Nanobody substitutions against a DUF7674 domain-containing protein from Hymenobacter

Target sequence: MTSALVFQPDEYYPTISTKLLAAVPEFVTVFDVDDPADIYLVIGEFSRFLIASHTNPTLFQRCMDFINKSFELGGQETQDMLWVQVFESVDDHKEVLPQFASHLSPYIRTLFEAYQQACIETRNRFLKQGQ

Starting nanobody, the binder, numbered sequentially along its chain: QVQLVESGGGLVQVGGSLRLSCVVSGSDRFPLIMGWYRQAPGKRREMVADIFFLGIPRYAGSVKGRFTISRDNAKKTSYLQMNNVKPEDTGVYYCRLLQSGTYWGQGTQVTVSS

Structure prediction before any mutation:
Amino acid sequence: MTSALVFQPDEYYPTISTKLLAAVPEFVTVFDVDDPADIYLVIGEFSRFLIASHTNPTLFQRCMDFINKSFELGGQETQDMLWVQVFESVDDHKEVLPQFASHLSPYIRTLFEAYQQACIETRNRFLKQGQ
Amino acid sequence: QVQLVESGGGLVQVGGSLRLSCVVSGSDRFPLIMGWYRQAPGKRREMVADIFFLGIPRYAGSVKGRFTISRDNAKKTSYLQMNNVKPEDTGVYYCRLLQSGTYWGQGTQVTVSS
Repeated sequence: MTSALVFQPDEYYPTISTKLLAAVPEFVTVFDVDDPADIYLVIGEFSRFLIASHTNPTLFQRCMDFINKSFELGGQETQDMLWVQVFESVDDHKEVLPQFASHLSPYIRTLFEAYQQACIETRNRFLKQGQ
Repeated sequence: QVQLVESGGGLVQVGGSLRLSCVVSGSDRFPLIMGWYRQAPGKRREMVADIFFLGIPRYAGSVKGRFTISRDNAKKTSYLQMNNVKPEDTGVYYCRLLQSGTYWGQGTQVTVSS
């Protein structure tokens, strides 16, 4: 029984850069401050930072806490952005995947695993058709 | 070379129905969000509907209850069923794909005549 959603303004979305820098102050060392209002750009850089930090467990945990909290508290615009800039990006980095998945909250982890399975099935169909 | 091909546009009478389709080809990536935007002359492009890979649809308030979006993941196709159309639904309808970037189709004209 799936109910349809109506797009609503996402008041959390414009606050993400401020919340990120408060949660992960280390990010300022790689953050380009020229356009902090471009949330896609900021979180794109953050995804690279997260992947690079996987060997630092304490830092990685704080990065993941920010991601989990933002997904929980944000609206549709925040969740869409996290899918594109974080989840899809990390899925391309198999060296981080198990660690990333294990740090996702249970609900988000279920969604991520469904996404990964759909990606596998789609790629398999594409390769068969291209042969 | 991701390609999005819309079809199903045309002329429809007020109160009538029309079904749009968008097929994604040229990619081995899974479509994360598939959607439809529209643009009337002199207006900005506006969101109409989109659908998450788990089949959860989202609608602009102006179309909810009249339009239905669905997707077929195996065919990498989205469908927009437009019912009880109104003159304000007239415009060019663009397929949108969110996958590892944002991609747009070339548009299909929908014209609602009275």

All structures and binding outcomes here are computed predictions, and none comes from an experiment.

1. D28I/F30D scores below the starting nanobody, which remains the parent. In the parent's CDR1, Asp28 rests against the target's Phe126, and Phe30 covers the target's Tyr115, Ala118, Cys119 and Thr122. The new design cannot be placed on the target with confidence. A carboxylate would be costly to bury on that largely nonpolar helical patch, but either substitution could be responsible.

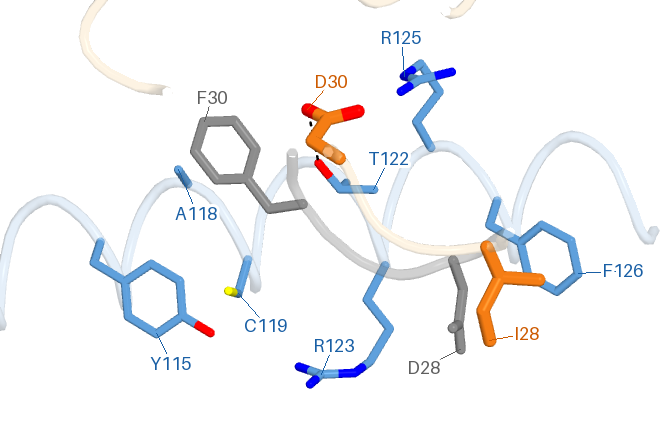
D28I/F30D near target Tyr115, Cys119 and Phe126, with old side chains in gray, new ones in orange and target residues in blue. Only one of the repeated predictions is pictured each time, with dashes for its possible hydrogen bonds; the text goes by what most predictions agree on, which may be fewer bonds.

2. F30L/F53M is predicted to weaken binding and is set aside. It removes two aromatic rings from the binder: Phe30 from the patch around the target's Tyr115, and Phe53, in CDR2, from the target's Trp83, Ala114 and Tyr115. No reliable binding geometry emerges. Both replacements are hydrophobic, which suggests that shape matters at one or both positions.

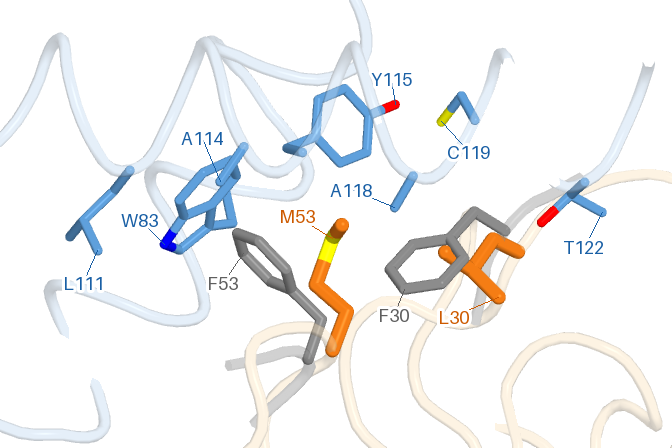
F30L/F53M with target Trp83, Ala114, Tyr115 and Cys119.

3. S100R, in CDR3, scores about level with the parent and is not kept. Ser100 makes a backbone hydrogen bond to the target's Glu88. Arginine preserves it, lies against the target's Glu88 and Ser89, and forms a salt bridge with the target's Asp92. The cost of desolvating and ordering a long charged side chain may cancel those gains.

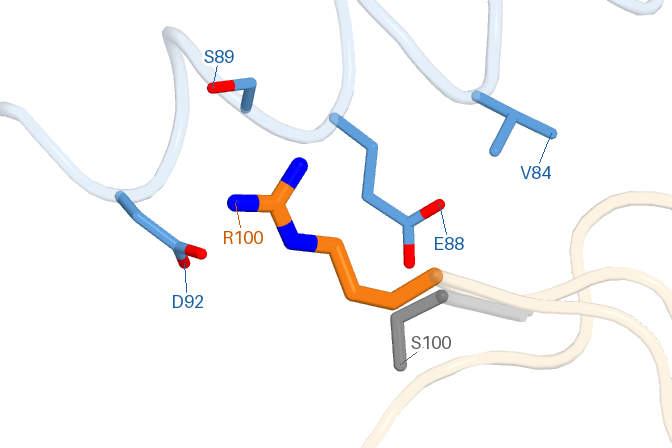
S100R beside target Glu88, Ser89 and Asp92.

4. F52N is predicted to strengthen binding and gives a new parent. In CDR2, Phe52 lies against the target's Trp83, whereas asparagine only grazes the target's Gln76. Meanwhile the binder's Leu32 gains contact with the target's Val84 and Glu88, and the binder's Asp50 leaves the target's Phe7. A plausible reading is that the bulky ring keeps neighboring residues from seating well.

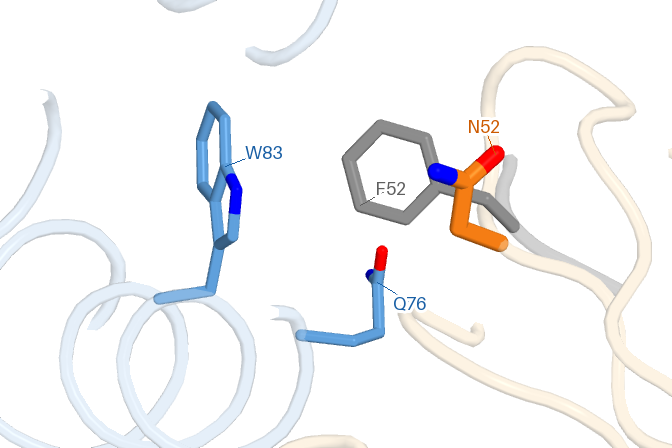
F52N with target Gln76 and Trp83.

5. S100R, now on the Asn52 background, again leaves predicted binding essentially unchanged, and the parent stands. Arginine retains serine's backbone hydrogen bond to the target's Glu88, packs against that residue and pairs with the target's Asp92. The binder's Leu98 reaches the target's Asp80, while the binder's Asp28 loses its packing against the target's Arg123. This extra ion pair seems to be worth little in either setting.

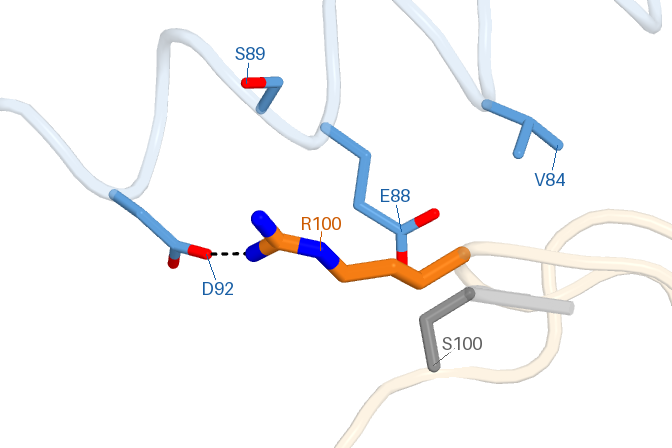
S100R on the Asn52 background, with target Glu88 and Asp92.

6. F30T/I56L scores above the parent, and both substitutions are carried forward. Threonine keeps Phe30's packing on the target's Tyr115 and Ala118 and adds hydrogen bonds: from its backbone to Tyr115, to the backbone of Ala118, and to the target's Thr122. In CDR2, Ile56 has no lasting contact, and leucine only brushes the target's Leu5. The binder's Arg29 gains the target's Asp91 and Cys119, and a hydrogen bond to the target's Glu88 forms at binder Gln99 as the one from Ser100 disappears. More changes around position 30, but the credit cannot be divided.

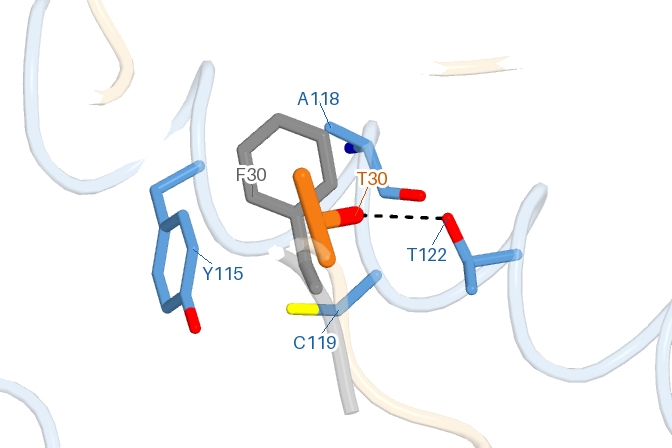
F30T with target Tyr115, Ala118, Cys119 and Thr122.

7. T30G scores far below the parent, so threonine stays. Glycine has no side chain to reproduce Thr30's packing and hydrogen bonding along the target's Tyr115, Ala118 and Thr122, and the model finds no dependable placement for the binder. Removing the side chain probably both empties this patch and loosens CDR1.

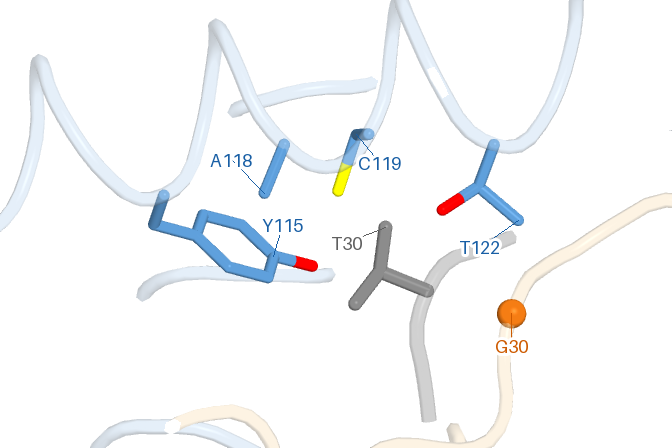
T30G facing target Tyr115, Ala118 and Thr122.

8. With L98D, predicted binding stays about the same, and leucine is retained. Leu98, in CDR3, packs against the target's Val84, which aspartate hardly reaches. The binder's Asn52 gains a hydrogen bond to the target's Asp80, its Asp50 no longer sits close to that like charge, and its Ser100 again bonds to the target's Glu88. In exchange, CDR1 loses Arg29's contact with the target's Cys119 and Thr30's backbone bond to the target's Tyr115. The changes may offset one another, or the leucine contact may simply be minor.

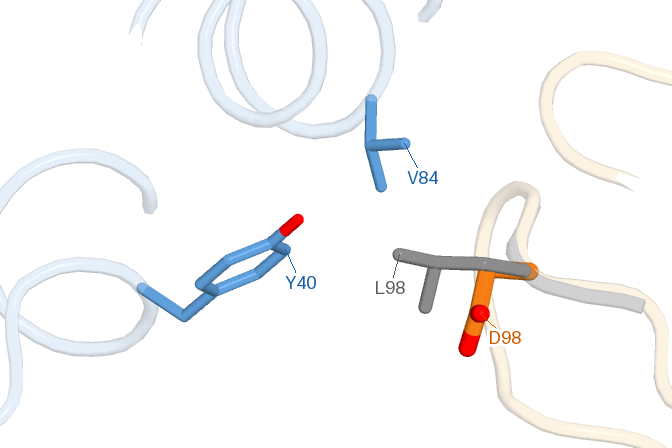
L98D near target Tyr40 and Val84.

9. R29P is predicted to weaken binding sharply and is discarded. The parent's Arg29, in CDR1, forms salt bridges with the target's Glu88 and Asp91 and leans on the target's Cys119. With proline, the arrangement of the complex becomes uncertain. Proline removes a positive charge that complements this acidic surface and also constrains the loop backbone, and either effect could account for the drop.

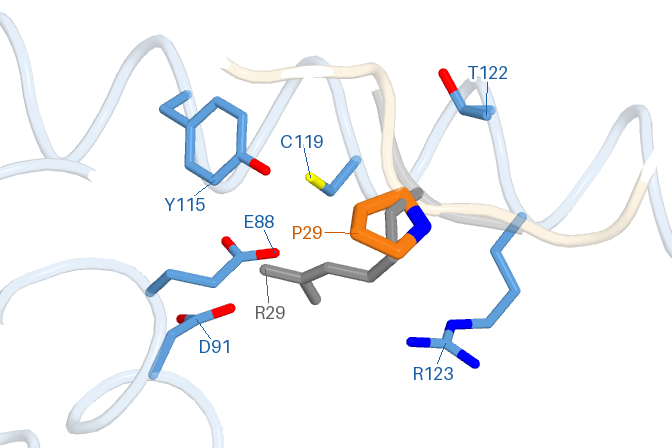
R29P laid onto the parent's pose, with target Glu88, Asp91 and Cys119.

10. I33L/N52F falls far below the parent in score, and neither substitution is kept. At CDR1 position 33, leucine contacts the target's Asp80 just as isoleucine does. Phe52 trades asparagine's slight touch on the target's Gln76 for packing on the target's Trp83, and the binder's Leu98 gains the target's Asp80. The contacts alone do not explain the loss. Design 4 makes the restored phenylalanine a likely contributor, though Leu33 may share the cost.

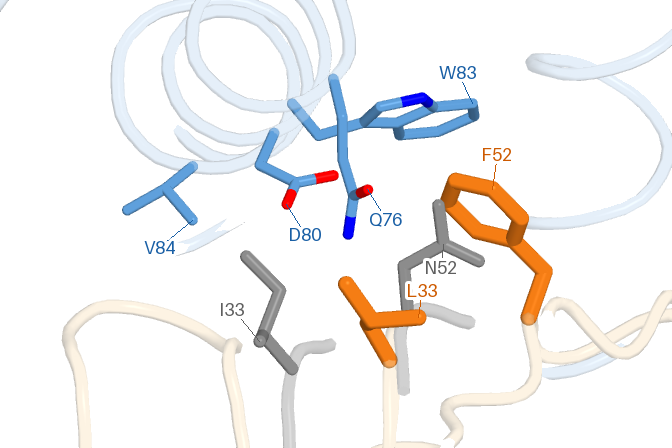
I33L/N52F with target Gln76, Asp80 and Trp83.

11. T30V scores above the parent and replaces it. Valine has nearly the shape of threonine, with a methyl in place of the hydroxyl. It gives up Thr30's hydrogen bonds, keeps the packing on the target's Tyr115 and Ala118, and adds the target's Cys119. Elsewhere the binder's Asn52 bonds to the target's Asp80, its Asp50 moves clear of that carboxylate, and its Phe53 loses the target's Ala114. The patch appears to reward a compact nonpolar side chain more than hydrogen bonds, which must repay the cost of shedding water.

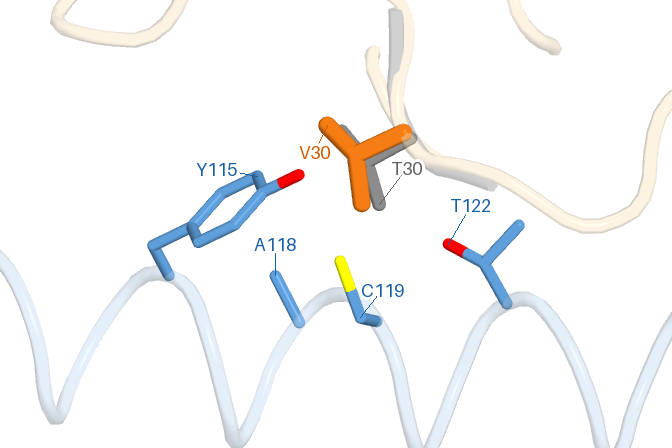
T30V against target Tyr115, Ala118, Cys119 and Thr122.

12. G26V makes no appreciable difference to predicted binding, and glycine stays. At this position early in CDR1, both residues only skim the target's Phe126, and no other contact changes. The added hydrophobic bulk presumably lies too far toward the rim to be buried.

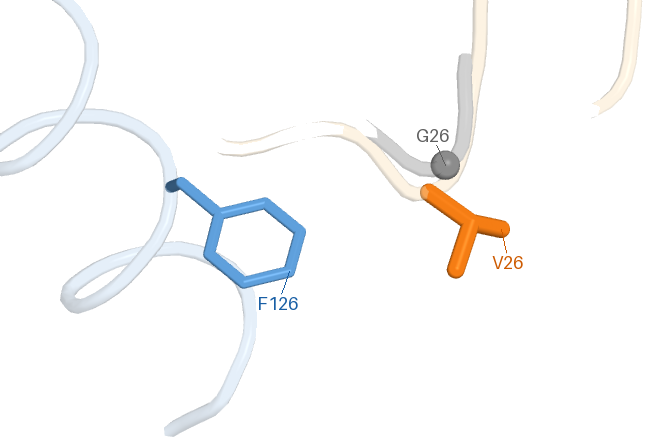
G26V near target Phe126.

13. For R58G, the prediction is much weaker binding, and the parent is unchanged. Arg58, in CDR2, packs against the target's Gln76, while glycine makes only a glancing contact with the target's Phe7. The binder's Pro57 gains the target's Leu5, and its Arg29 loses packing on the target's Glu88. The likely costs are the loss of a long side chain spanning the gap and of a positive charge near the target's Glu77 and Asp80.

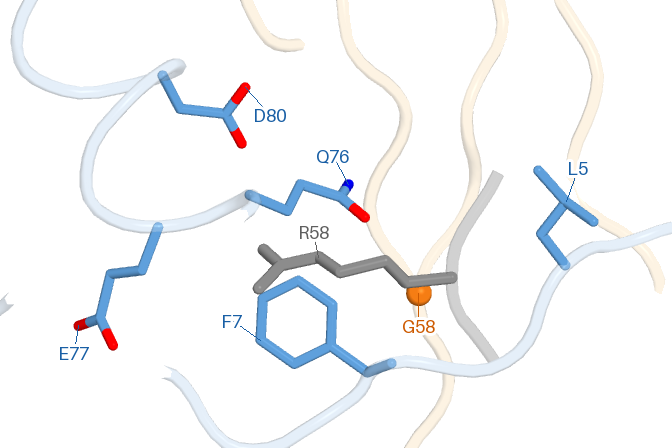
R58G with target Phe7, Gln76, Glu77 and Asp80.

14. P31L/L54Q is predicted to strengthen binding and becomes the parent. Neither proline nor leucine at CDR1 position 31 holds a persistent contact, and in CDR2 glutamine gives up Leu54's packing on the target's Leu111. The binder's Ser100 regains its backbone bond to the target's Glu88, while its Leu32 leaves the target's Tyr115. These contacts offer no clear explanation. Freeing CDR1 from proline or making position 54 polar might help, but the two are not tested separately.

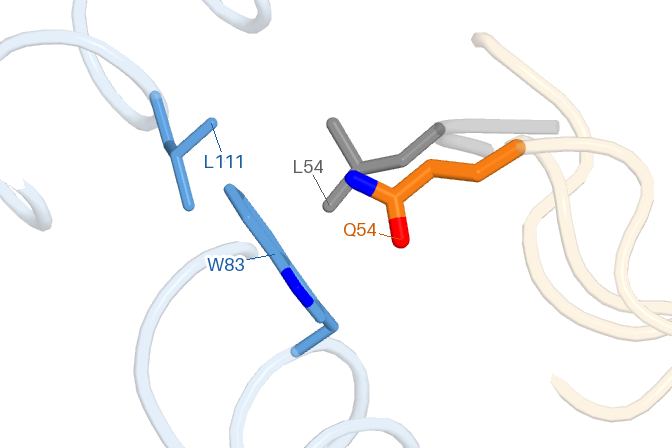
L54Q with target Trp83 and Leu111.

15. L32W scores far below the parent and is dropped. Leu32, in CDR1, fits against the target's Val84 and Glu88. Tryptophan finds no stable contact, and the binder shifts, bringing its Leu31 onto the target's Trp83 and Glu88. Three other contacts break: binder Asp28 with target Phe126, binder Val30 with target Tyr115, and binder Leu56's backbone bond to target Gln76. The indole is probably too large for the space that leucine fills.

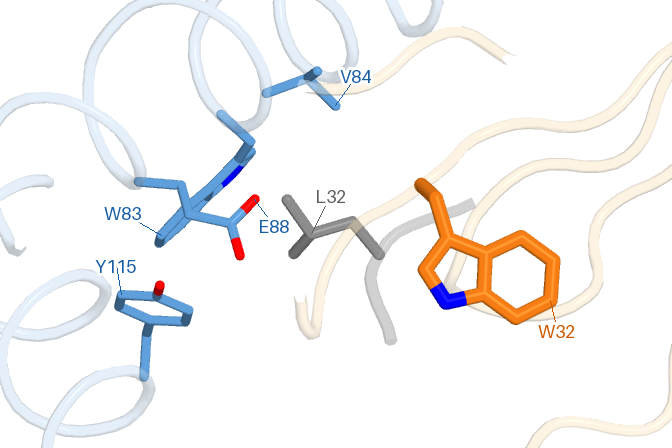
L32W with target Trp83, Val84, Glu88 and Tyr115.

16. L98V scores on a par with the parent and is not adopted. Valine touches the same target residues as leucine, Tyr40 and Val84. The binder loses Asp28's packing on the target's Arg123, Leu56's on the target's Gln76, and Ser100's bond to the target's Glu88, at no evident cost. Together with design 8, this suggests that position 98 is tolerant in both size and polarity.

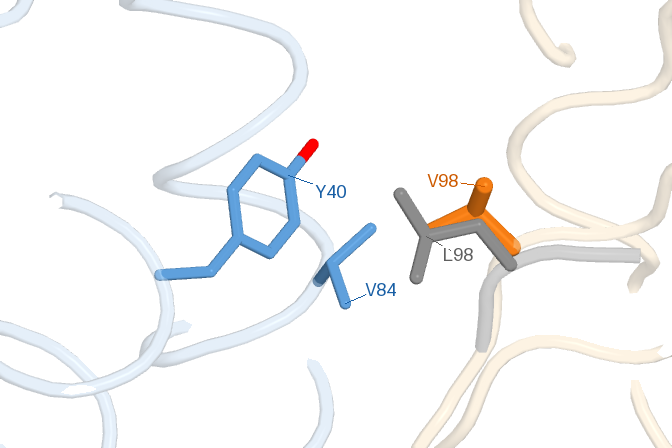
L98V beside target Tyr40 and Val84.

17. R58G, repeated on the current parent, is again predicted to weaken binding greatly, so arginine stays. Here Arg58 lies along the target's Phe7 and Gln76 and forms a salt bridge with the target's Glu77. Glycine can supply neither the packing nor the charge, and the modelled complex has no trustworthy geometry. Large losses on two backgrounds point to Arg58 as an anchor.

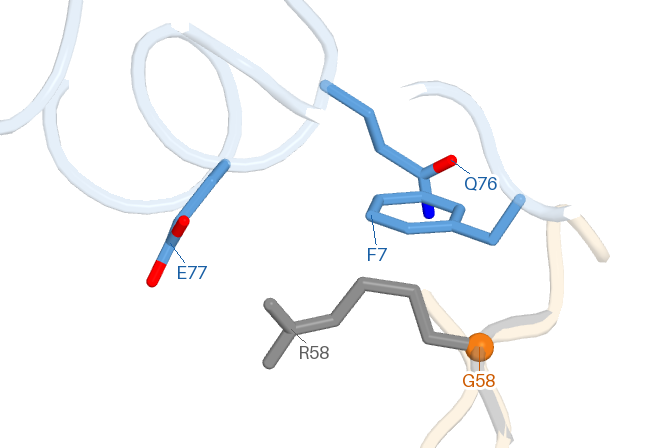
R58G laid onto the parent's pose, with target Phe7, Gln76 and Glu77.

18. D28I, this time alone, scores far below the parent and is not taken forward. Asp28 packs against the target's Arg123 and Phe126 and forms a salt bridge with Arg123, whereas isoleucine keeps only Phe126. The binder's Tyr59 gains the target's Ala4, but its Ile33 and Leu56 lose their packing on the target's Val84 and Gln76, respectively. The ion pair probably helps to hold CDR1 in place, and its loss seems to be felt across the interface.

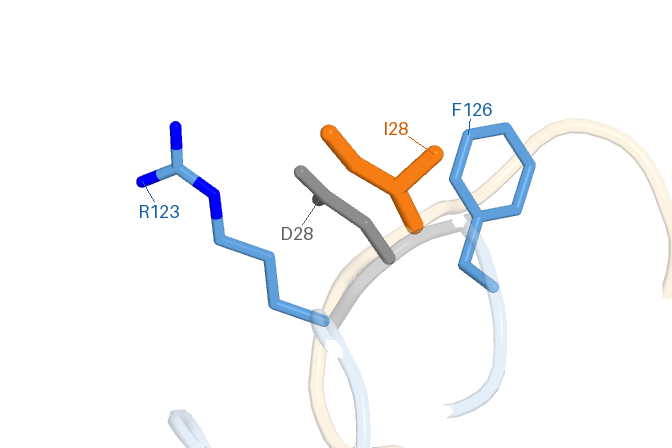
D28I with target Arg123 and Phe126.

The best overall is design 14, which carries F30V/P31L/F52N/L54Q/I56L relative to the starting nanobody. It scores far above the start, and its interface is predicted with confidence.

Final sequence: QVQLVESGGGLVQVGGSLRLSCVVSGSDRVLLIMGWYRQAPGKRREMVADINFQGLPRYAGSVKGRFTISRDNAKKTSYLQMNNVKPEDTGVYYCRLLQSGTYWGQGTQVTVSS

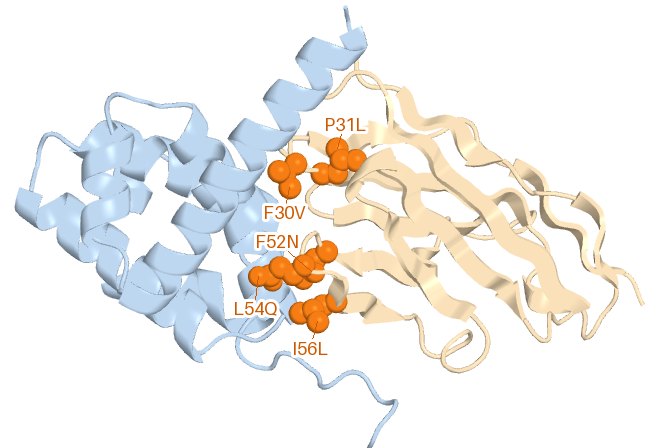
The whole final complex, with the target in pale blue, the binder in pale orange and the side chains that differ from the start as orange spheres.

The predictions favor a binder that combines matched charges with closely fitted, modest-sized side chains. In CDR1, they favor Asp28 opposite the target's Arg123 and Arg29 opposite the target's acidic Glu88 and Asp92. Position 30 does best with a small, branched nonpolar residue, valine, on the target's Tyr115, Ala118 and Cys119. The binder's Leu32 and Ile33 cover the target's Val84 and the neighboring Glu88 and Asp80.

In CDR2, the predictions favor a small polar residue at 52, where asparagine bonds to the target's Asp80, and arginine at 58, reaching the target's Phe7, Gln76 and Glu77. The binder's Phe53 lies on the target's Trp83 and Tyr115, and its Leu56 on the target's Gln76, although neither is varied alone. Leu31 and Gln54 are supported only as a pair. In CDR3, Gln99 and Ser100 hydrogen-bond to the target's Glu88, while the substitutions tried at 98 and 100, like that at 26 in CDR1, make little difference.

The choices to avoid, on these predictions, are glycine at 30 or 58, proline at 29, isoleucine in place of the acid at 28, and a large aromatic ring at 32 or 52.